# Side-chain swaps in a minibinder against a FAS1 domain-containing protein

The starting design is an 86-residue minibinder that lays two helices against a FAS1 domain-containing protein from Actinomycetes.

Target sequence, possibly one domain of the protein: MAQDPVATAASNNPLLSTLVTAVKQAGLVDTLNSAQNITVFAPTNDAFAKIPKADLDALLADKAKLTKVLTYHVTPERLAPDALAGTHKTLEGGDLTVTGTTPDFTVNGNSKVLCGNVRTANATVYIVDTVLMPAS

Starting design: SNYDKQLMYNYMFVLFINLIIQALLDREIKRLEKKIKNGEGGDIDKKKKELKKLKRARKMFEKMQDKDWEDMRKLYKKMKEKEKNQ

Here is the predicted structure of the unmutated complex.
Amino acid sequence: MAQDPVATAASNNPLLSTLVTAVKQAGLVDTLNSAQNITVFAPTNDAFAKIPKADLDALLADKAKLTKVLTYHVTPERLAPDALAGTHKTLEGGDLTVTGTTPDFTVNGNSKVLCGNVRTANATVYIVDTVLMPAS
Amino acid sequence: SNYDKQLMYNYMFVLFINLIIQALLDREIKRLEKKIKNGEGGDIDKKKKELKKLKRARKMFEKMQDKDWEDMRKLYKKMKEKEKNQ
């Protein structure tokens, strides 16, 4: 009940609790729960820490570029593990490629899926150990 | 410092979650707009009310994201200034 990754992140990140409160106050909980036809590749904080400094500097100087990287982590379809391998178009517009089989998937040849098929109220989530970068 | 770096990553994560919320709202808005345009389903007035609610919420999350982006950018600038001055 208090073990899901979002609730844990909220206890460690006050900005996230503000966002969750806004969802609740806008009356969106049921709406977002019923719109759960996306897949999210969620990087850990350690994954963000692995971004080379020059790349991080570029992302933090350019809102559009950061937005492209973040939206590259979302696909507009539910991908259960038996459908995860293959090439998928992202919200950013570029493709990502998943190789391997359960429980060992790799995204774009360089990002390991650490924990998969985590169902949240809004999405199917796969935790990845490296931030996914679209082709520029 | 490591504290500043972790706070930066927390901002990036919140921006990420907000973009997901916006994407889900955009999908639902598009779905309702199509149903209203095609005259599909029952109670069109109920769908129009829901659409108005979703569009209002979508703007709110965009404003929240813009604020968080600006706060993160200010933090980043301070971190770069500290590195220059050491």

On the binder's first helix, Phe16 sits among target Val40, Ala42, Pro43, Leu70 and His73. On the second, Phe61 rests against target Leu19, Ala22, Val23 and Leu28, while Trp69 covers target Leu60, Asp62, Lys63 and Leu66. Binder Asp66 and Glu83 form salt bridges with target Lys63 and Lys53, respectively.

All structures and changes in binding described here are computed, not measured. Each mutant carries one swap and is compared with its parent, the best design up to that point.

## 1. Tyrosine 76 to leucine

The affinity of the tyrosine 76 to leucine mutant is estimated to be close to the parent's. On the second helix, Tyr76 hydrogen-bonds to target Asp57 and lies against Leu60. Leucine keeps only the Leu60 contact, suggesting that the bond is dispensable or offset by new contacts elsewhere. The parent is retained.

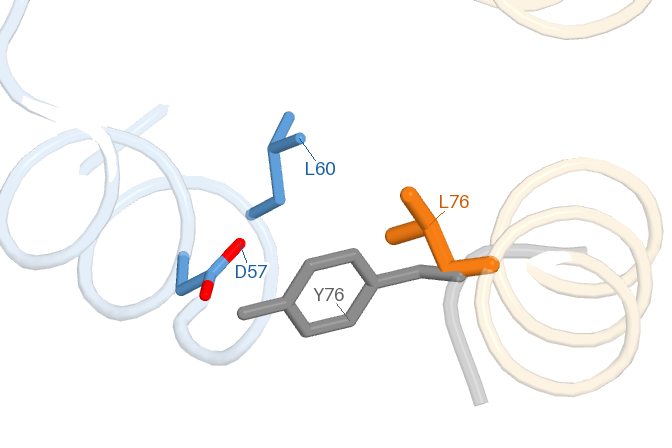
Tyrosine 76 to leucine, with the old side chain in gray, the new in orange, and target Asp57 and Leu60 in blue. Dashes in these pictures mark polar contacts in a single prediction; the text goes by what most predictions agree on, which may be fewer bonds.

## 2. Arginine 27 to aspartate

When arginine 27 is changed to aspartate, predicted affinity holds. Arg27, on the first helix, hydrogen-bonds to the target backbone at Asn37 and Pro76, whereas the shorter aspartate only grazes Asn37. Those bonds appear to add little, and the parent stands.

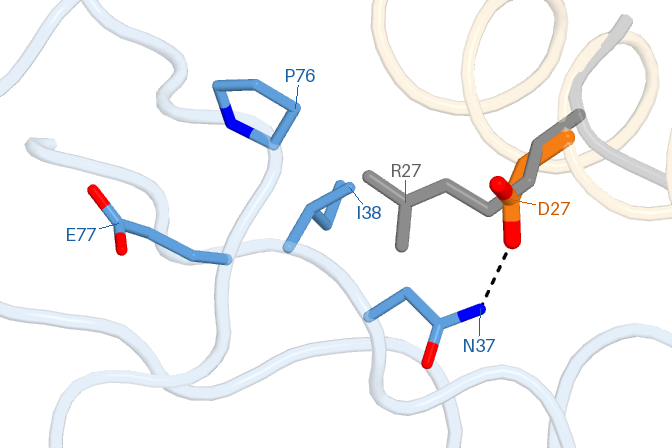
Arginine 27 to aspartate, beside target Asn37 and Pro76.

## 3. Leucine 15 to tyrosine

Once leucine 15 is changed to tyrosine, the modelled interaction is strengthened. From the first helix, leucine scarcely reaches target Leu66 and Leu70. Tyrosine packs against both and against Lys63, and hydrogen-bonds to target Thr67. The larger ring probably fills space that leucine leaves open. This mutant becomes the parent.

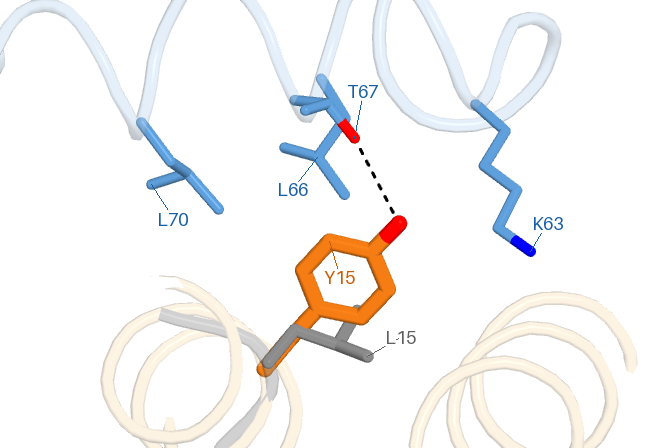
Leucine 15 to tyrosine, among target Lys63, Leu66, Thr67 and Leu70.

## 4. Valine 14 to alanine

The valine 14 to alanine mutant is expected to bind about as well as the parent. Valine touches target Leu15 and Leu16 from the first helix, while alanine reaches only Leu15. Binder Phe13 picks up the contact with target Leu16, which may compensate. Valine is kept.

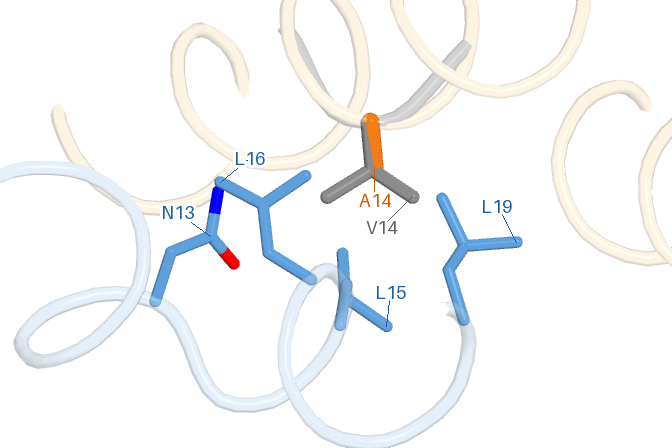
Valine 14 to alanine, near target Leu15 and Leu16.

## 5. Glutamate 50 to leucine

Changing glutamate 50 to leucine leaves predicted affinity roughly level. The second helix loses a hydrogen bond to target Thr31, and leucine finds no lasting contact in its place. The bond seems to matter little, and the swap is set aside.

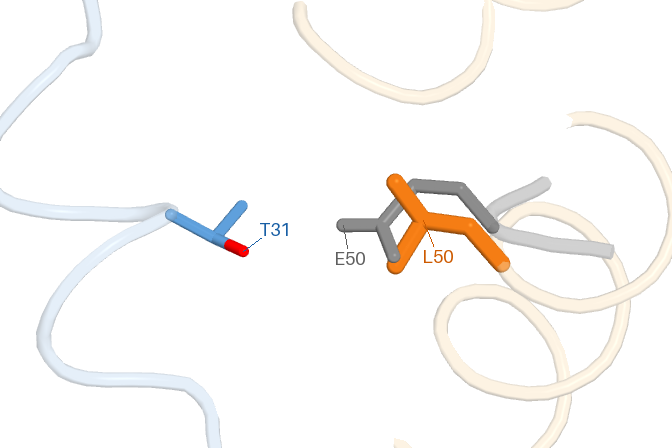
Glutamate 50 to leucine, with target Thr31.

## 6. Methionine 60 to tryptophan

With methionine 60 changed to tryptophan, the computed interaction is preserved. Methionine, on the second helix, brushes target Ala22 and Ala26, and the indole settles against both as well as Gln25. Covering more of this surface brings no evident benefit, so the parent stays.

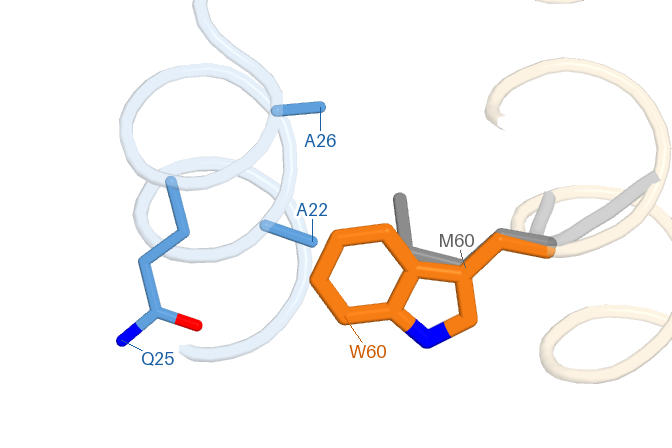
Methionine 60 to tryptophan, beside target Ala22, Gln25 and Ala26.

## 7. Arginine 27 to proline

Estimated affinity for the arginine 27 to proline mutant is similar to the parent's. The hydrogen bond to the backbone of target Pro76 disappears, and proline only skims target Gln36. As with aspartate, the arginine's contacts appear expendable. The swap is not carried forward.

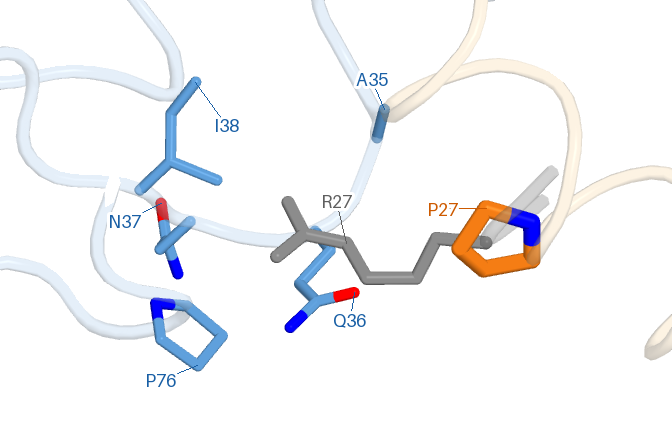
Arginine 27 to proline, near target Gln36 and Pro76.

## 8. Methionine 72 to tyrosine

When methionine 72 is changed to tyrosine, predicted affinity falls sharply. Both residues meet target Leu60 from the second helix, and tyrosine even adds a hydrogen bond to its backbone. However, binder Tyr9, Met12 and Phe16 lose contact with target Ala49, Leu56 and Ala42, respectively, and binder Lys80 approaches the like-charged target Lys53. The rigid ring may disturb the seating of both helices. Methionine stays.

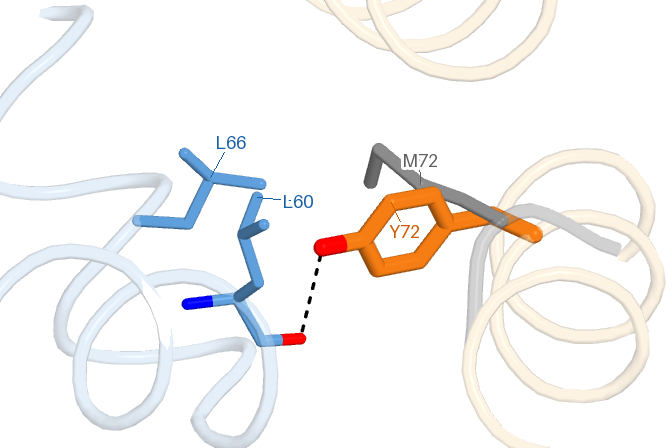
Methionine 72 to tyrosine, with target Leu60 and Leu66.

## 9. Aspartate 66 to glutamate

After aspartate 66 is changed to glutamate, the modelled interaction remains much as before. Either acid forms a salt bridge from the second helix to target Lys63, so charge may matter more than length. Binder Tyr15 loses its hydrogen bond to target Thr67 without apparent cost. The parent is unchanged.

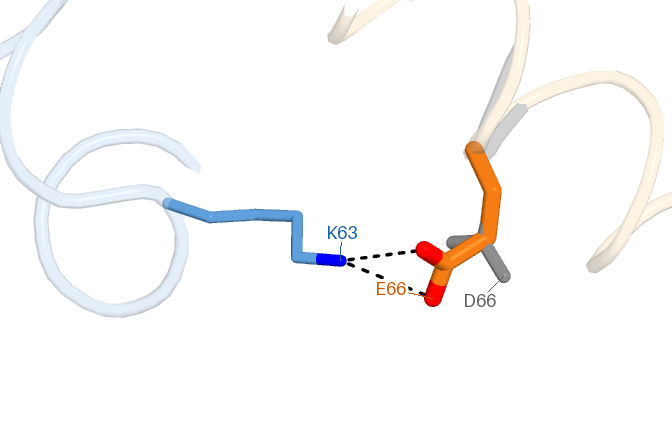
Aspartate 66 to glutamate, beside target Lys63.

## 10. Tyrosine 76 to lysine

The tyrosine 76 to lysine mutant is predicted to roughly match the parent's affinity. Lysine still touches target Leu60, loses Leu56, and replaces the hydrogen bond to Asp57 with a salt bridge. It also lies near target Lys53, where repulsion may cancel that attraction. Tyrosine is retained.

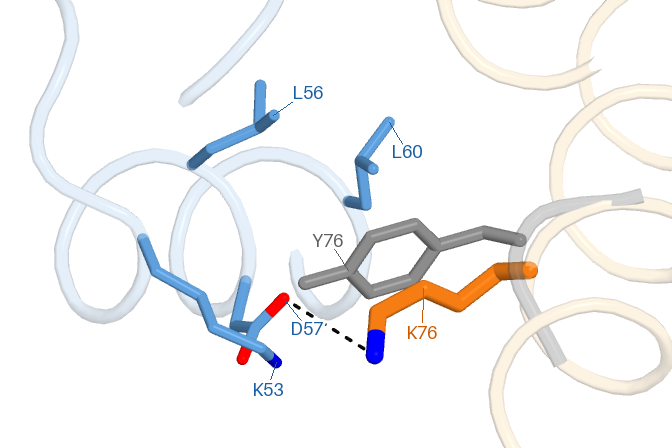
Tyrosine 76 to lysine, among target Lys53, Leu56, Asp57 and Leu60.

## 11. Leucine 54 to methionine

When leucine 54 is changed to methionine, computed affinity stays about the same. Both side chains make only glancing contact with target Leu28 and Thr31 from the second helix, so the more flexible chain seems to offer nothing new. The parent stands.

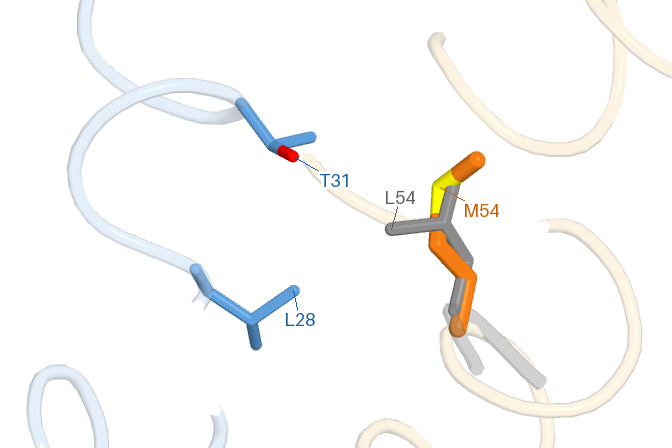
Leucine 54 to methionine, near target Leu28 and Thr31.

## 12. Arginine 73 to leucine

Once arginine 73 is changed to leucine, the predicted interaction is undermined. Neither residue does more than graze target Leu60 from the second helix, and the contacts do not explain the decline. Arginine is kept.

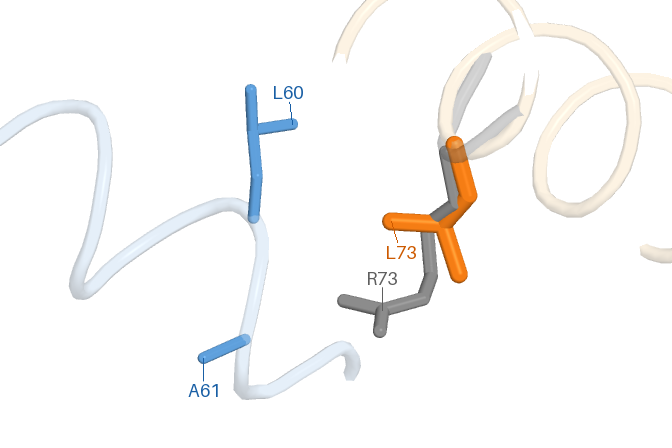
Arginine 73 to leucine, with target Leu60 and Ala61.

## 13. Alanine 23 to isoleucine

The affinity of the alanine 23 to isoleucine mutant is estimated to be higher than the parent's. Alanine, on the first helix, hardly reaches Leu91 in a target loop, whereas isoleucine packs against it, plausibly burying more nonpolar surface. Binder Phe13 also gains contacts with target Ala9 and Phe48. Ile23 joins Tyr15 in the new parent.

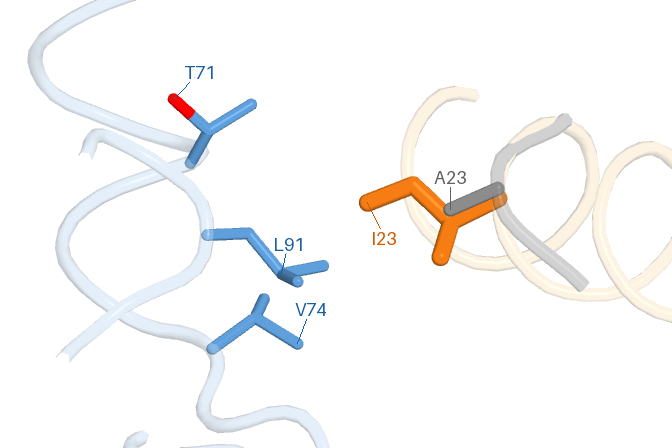
Alanine 23 to isoleucine, beside target Thr71, Val74 and Leu91.

## 14. Aspartate 66 to proline

Changing aspartate 66 to proline lowers predicted affinity. The salt bridge to target Lys63, which glutamate preserves, is lost. Proline also lacks the backbone amide hydrogen used in helical bonding, so lost charge, a distorted helix or both could be responsible. The swap is dropped.

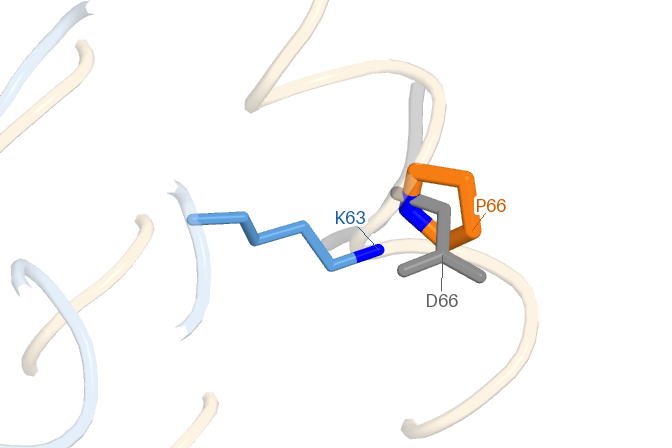
Aspartate 66 to proline, with target Lys63.

## 15. Methionine 8 to leucine

With methionine 8 changed to leucine, the computed interaction grows stronger. Both residues rest on target Leu60 from the first helix, so the local contacts give no clear reason. Elsewhere, binder Ile21 gains target Leu32 and binder Trp69 gains target Ala61, perhaps reflecting better seating, although binder Tyr15 loses its hydrogen bond. This mutant becomes the parent.

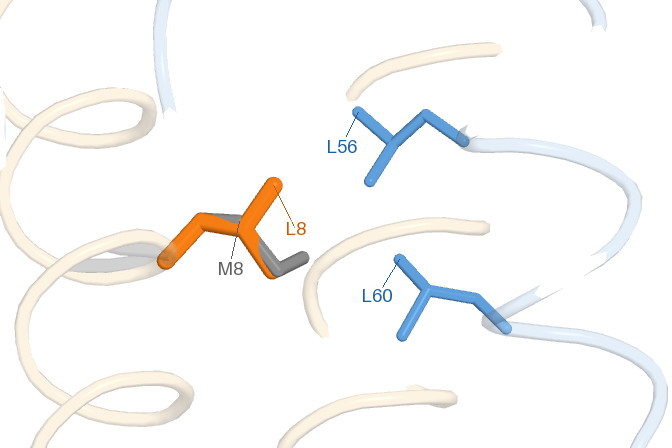
Methionine 8 to leucine, near target Leu56 and Leu60.

## 16. Tryptophan 69 to aspartate

The tryptophan 69 to aspartate mutant is expected to bind more weakly than the parent. The indole spans target Leu60, Ala61, Asp62, Lys63 and Leu66, of which aspartate retains only Lys63. A small charged group presumably cannot replace such broad packing. Tryptophan stays.

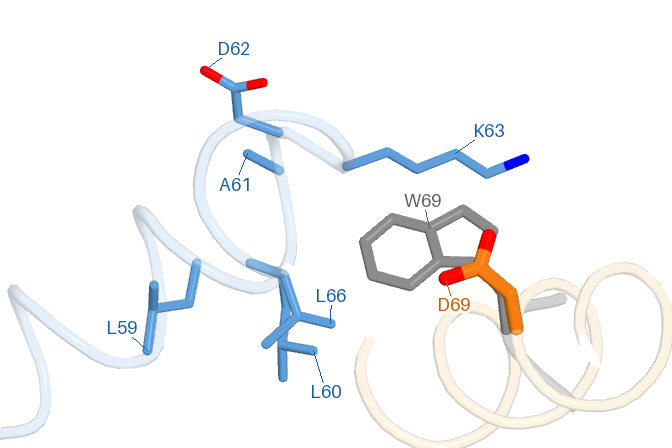
Tryptophan 69 to aspartate, among target Leu60, Ala61, Asp62, Lys63 and Leu66.

## 17. Leucine 54 to arginine

When leucine 54 is changed to arginine, predicted affinity holds steady. Arginine turns faint contacts into packing against target Leu28 and a hydrogen bond to Thr31. The cost of ordering and desolvating a long charged chain may absorb the gain. The parent is retained.

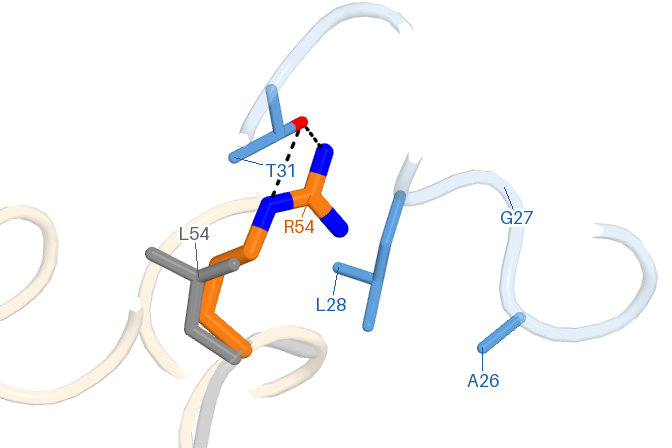
Leucine 54 to arginine, beside target Leu28 and Thr31.

## 18. Leucine 19 to threonine

Once leucine 19 is changed to threonine, the modelled interaction is maintained. Leucine lies against target Thr67, Leu70 and Thr71 from the first helix, while threonine only brushes Leu70 and Thr71. The contacts do not show why this loss is tolerated. Leucine is kept.

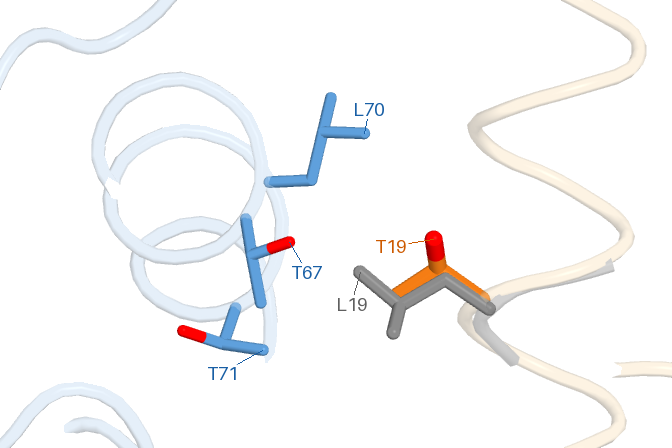
Binder leucine 19 to threonine, with target Thr67, Leu70 and Thr71.

## The final design and what the target favors

The best design is mutant 15, which combines Leu8, Tyr15 and Ile23 and is predicted to bind far better than the starting design.

Final sequence: SNYDKQLLYNYMFVYFINLIIQILLDREIKRLEKKIKNGEGGDIDKKKKELKKLKRARKMFEKMQDKDWEDMRKLYKKMKEKEKNQ

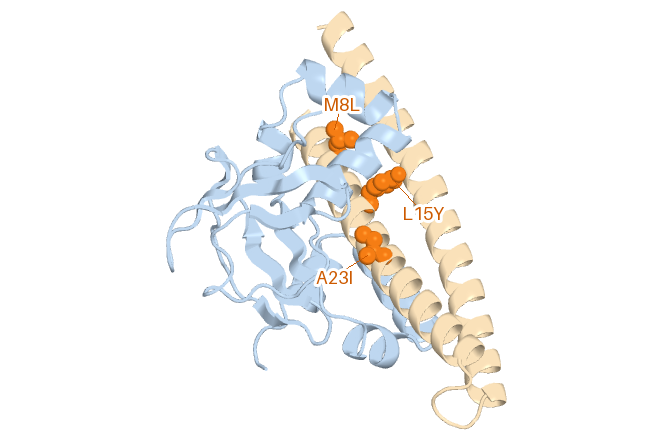
The final complex, with the target in pale blue, the binder in pale orange and side chains that differ from the start as orange spheres.

The predictions favor well-fitted nonpolar packing along the first helix: leucine at position 8 against target Leu60, tyrosine at 15 against target Leu66 and Leu70, and isoleucine at 23 against target Leu91. The tyrosine's ring appears to matter more than its hydrogen bond. Binder Phe16 and Phe61 also pack extensively, although no swap tests them.

On the second helix, the predictions favor an acid at position 66 facing target Lys63, a broad tryptophan at 69, a flexible methionine at 72 and arginine at 73. They disfavor proline, aspartate, tyrosine and leucine at those respective positions. Binder positions 14, 19, 27, 50, 54, 60 and 76 tolerate the swaps tried without improving. Overall, predicted binding benefits from filling out the first helix's nonpolar face while preserving the second helix's fit around target Leu60 and Lys63.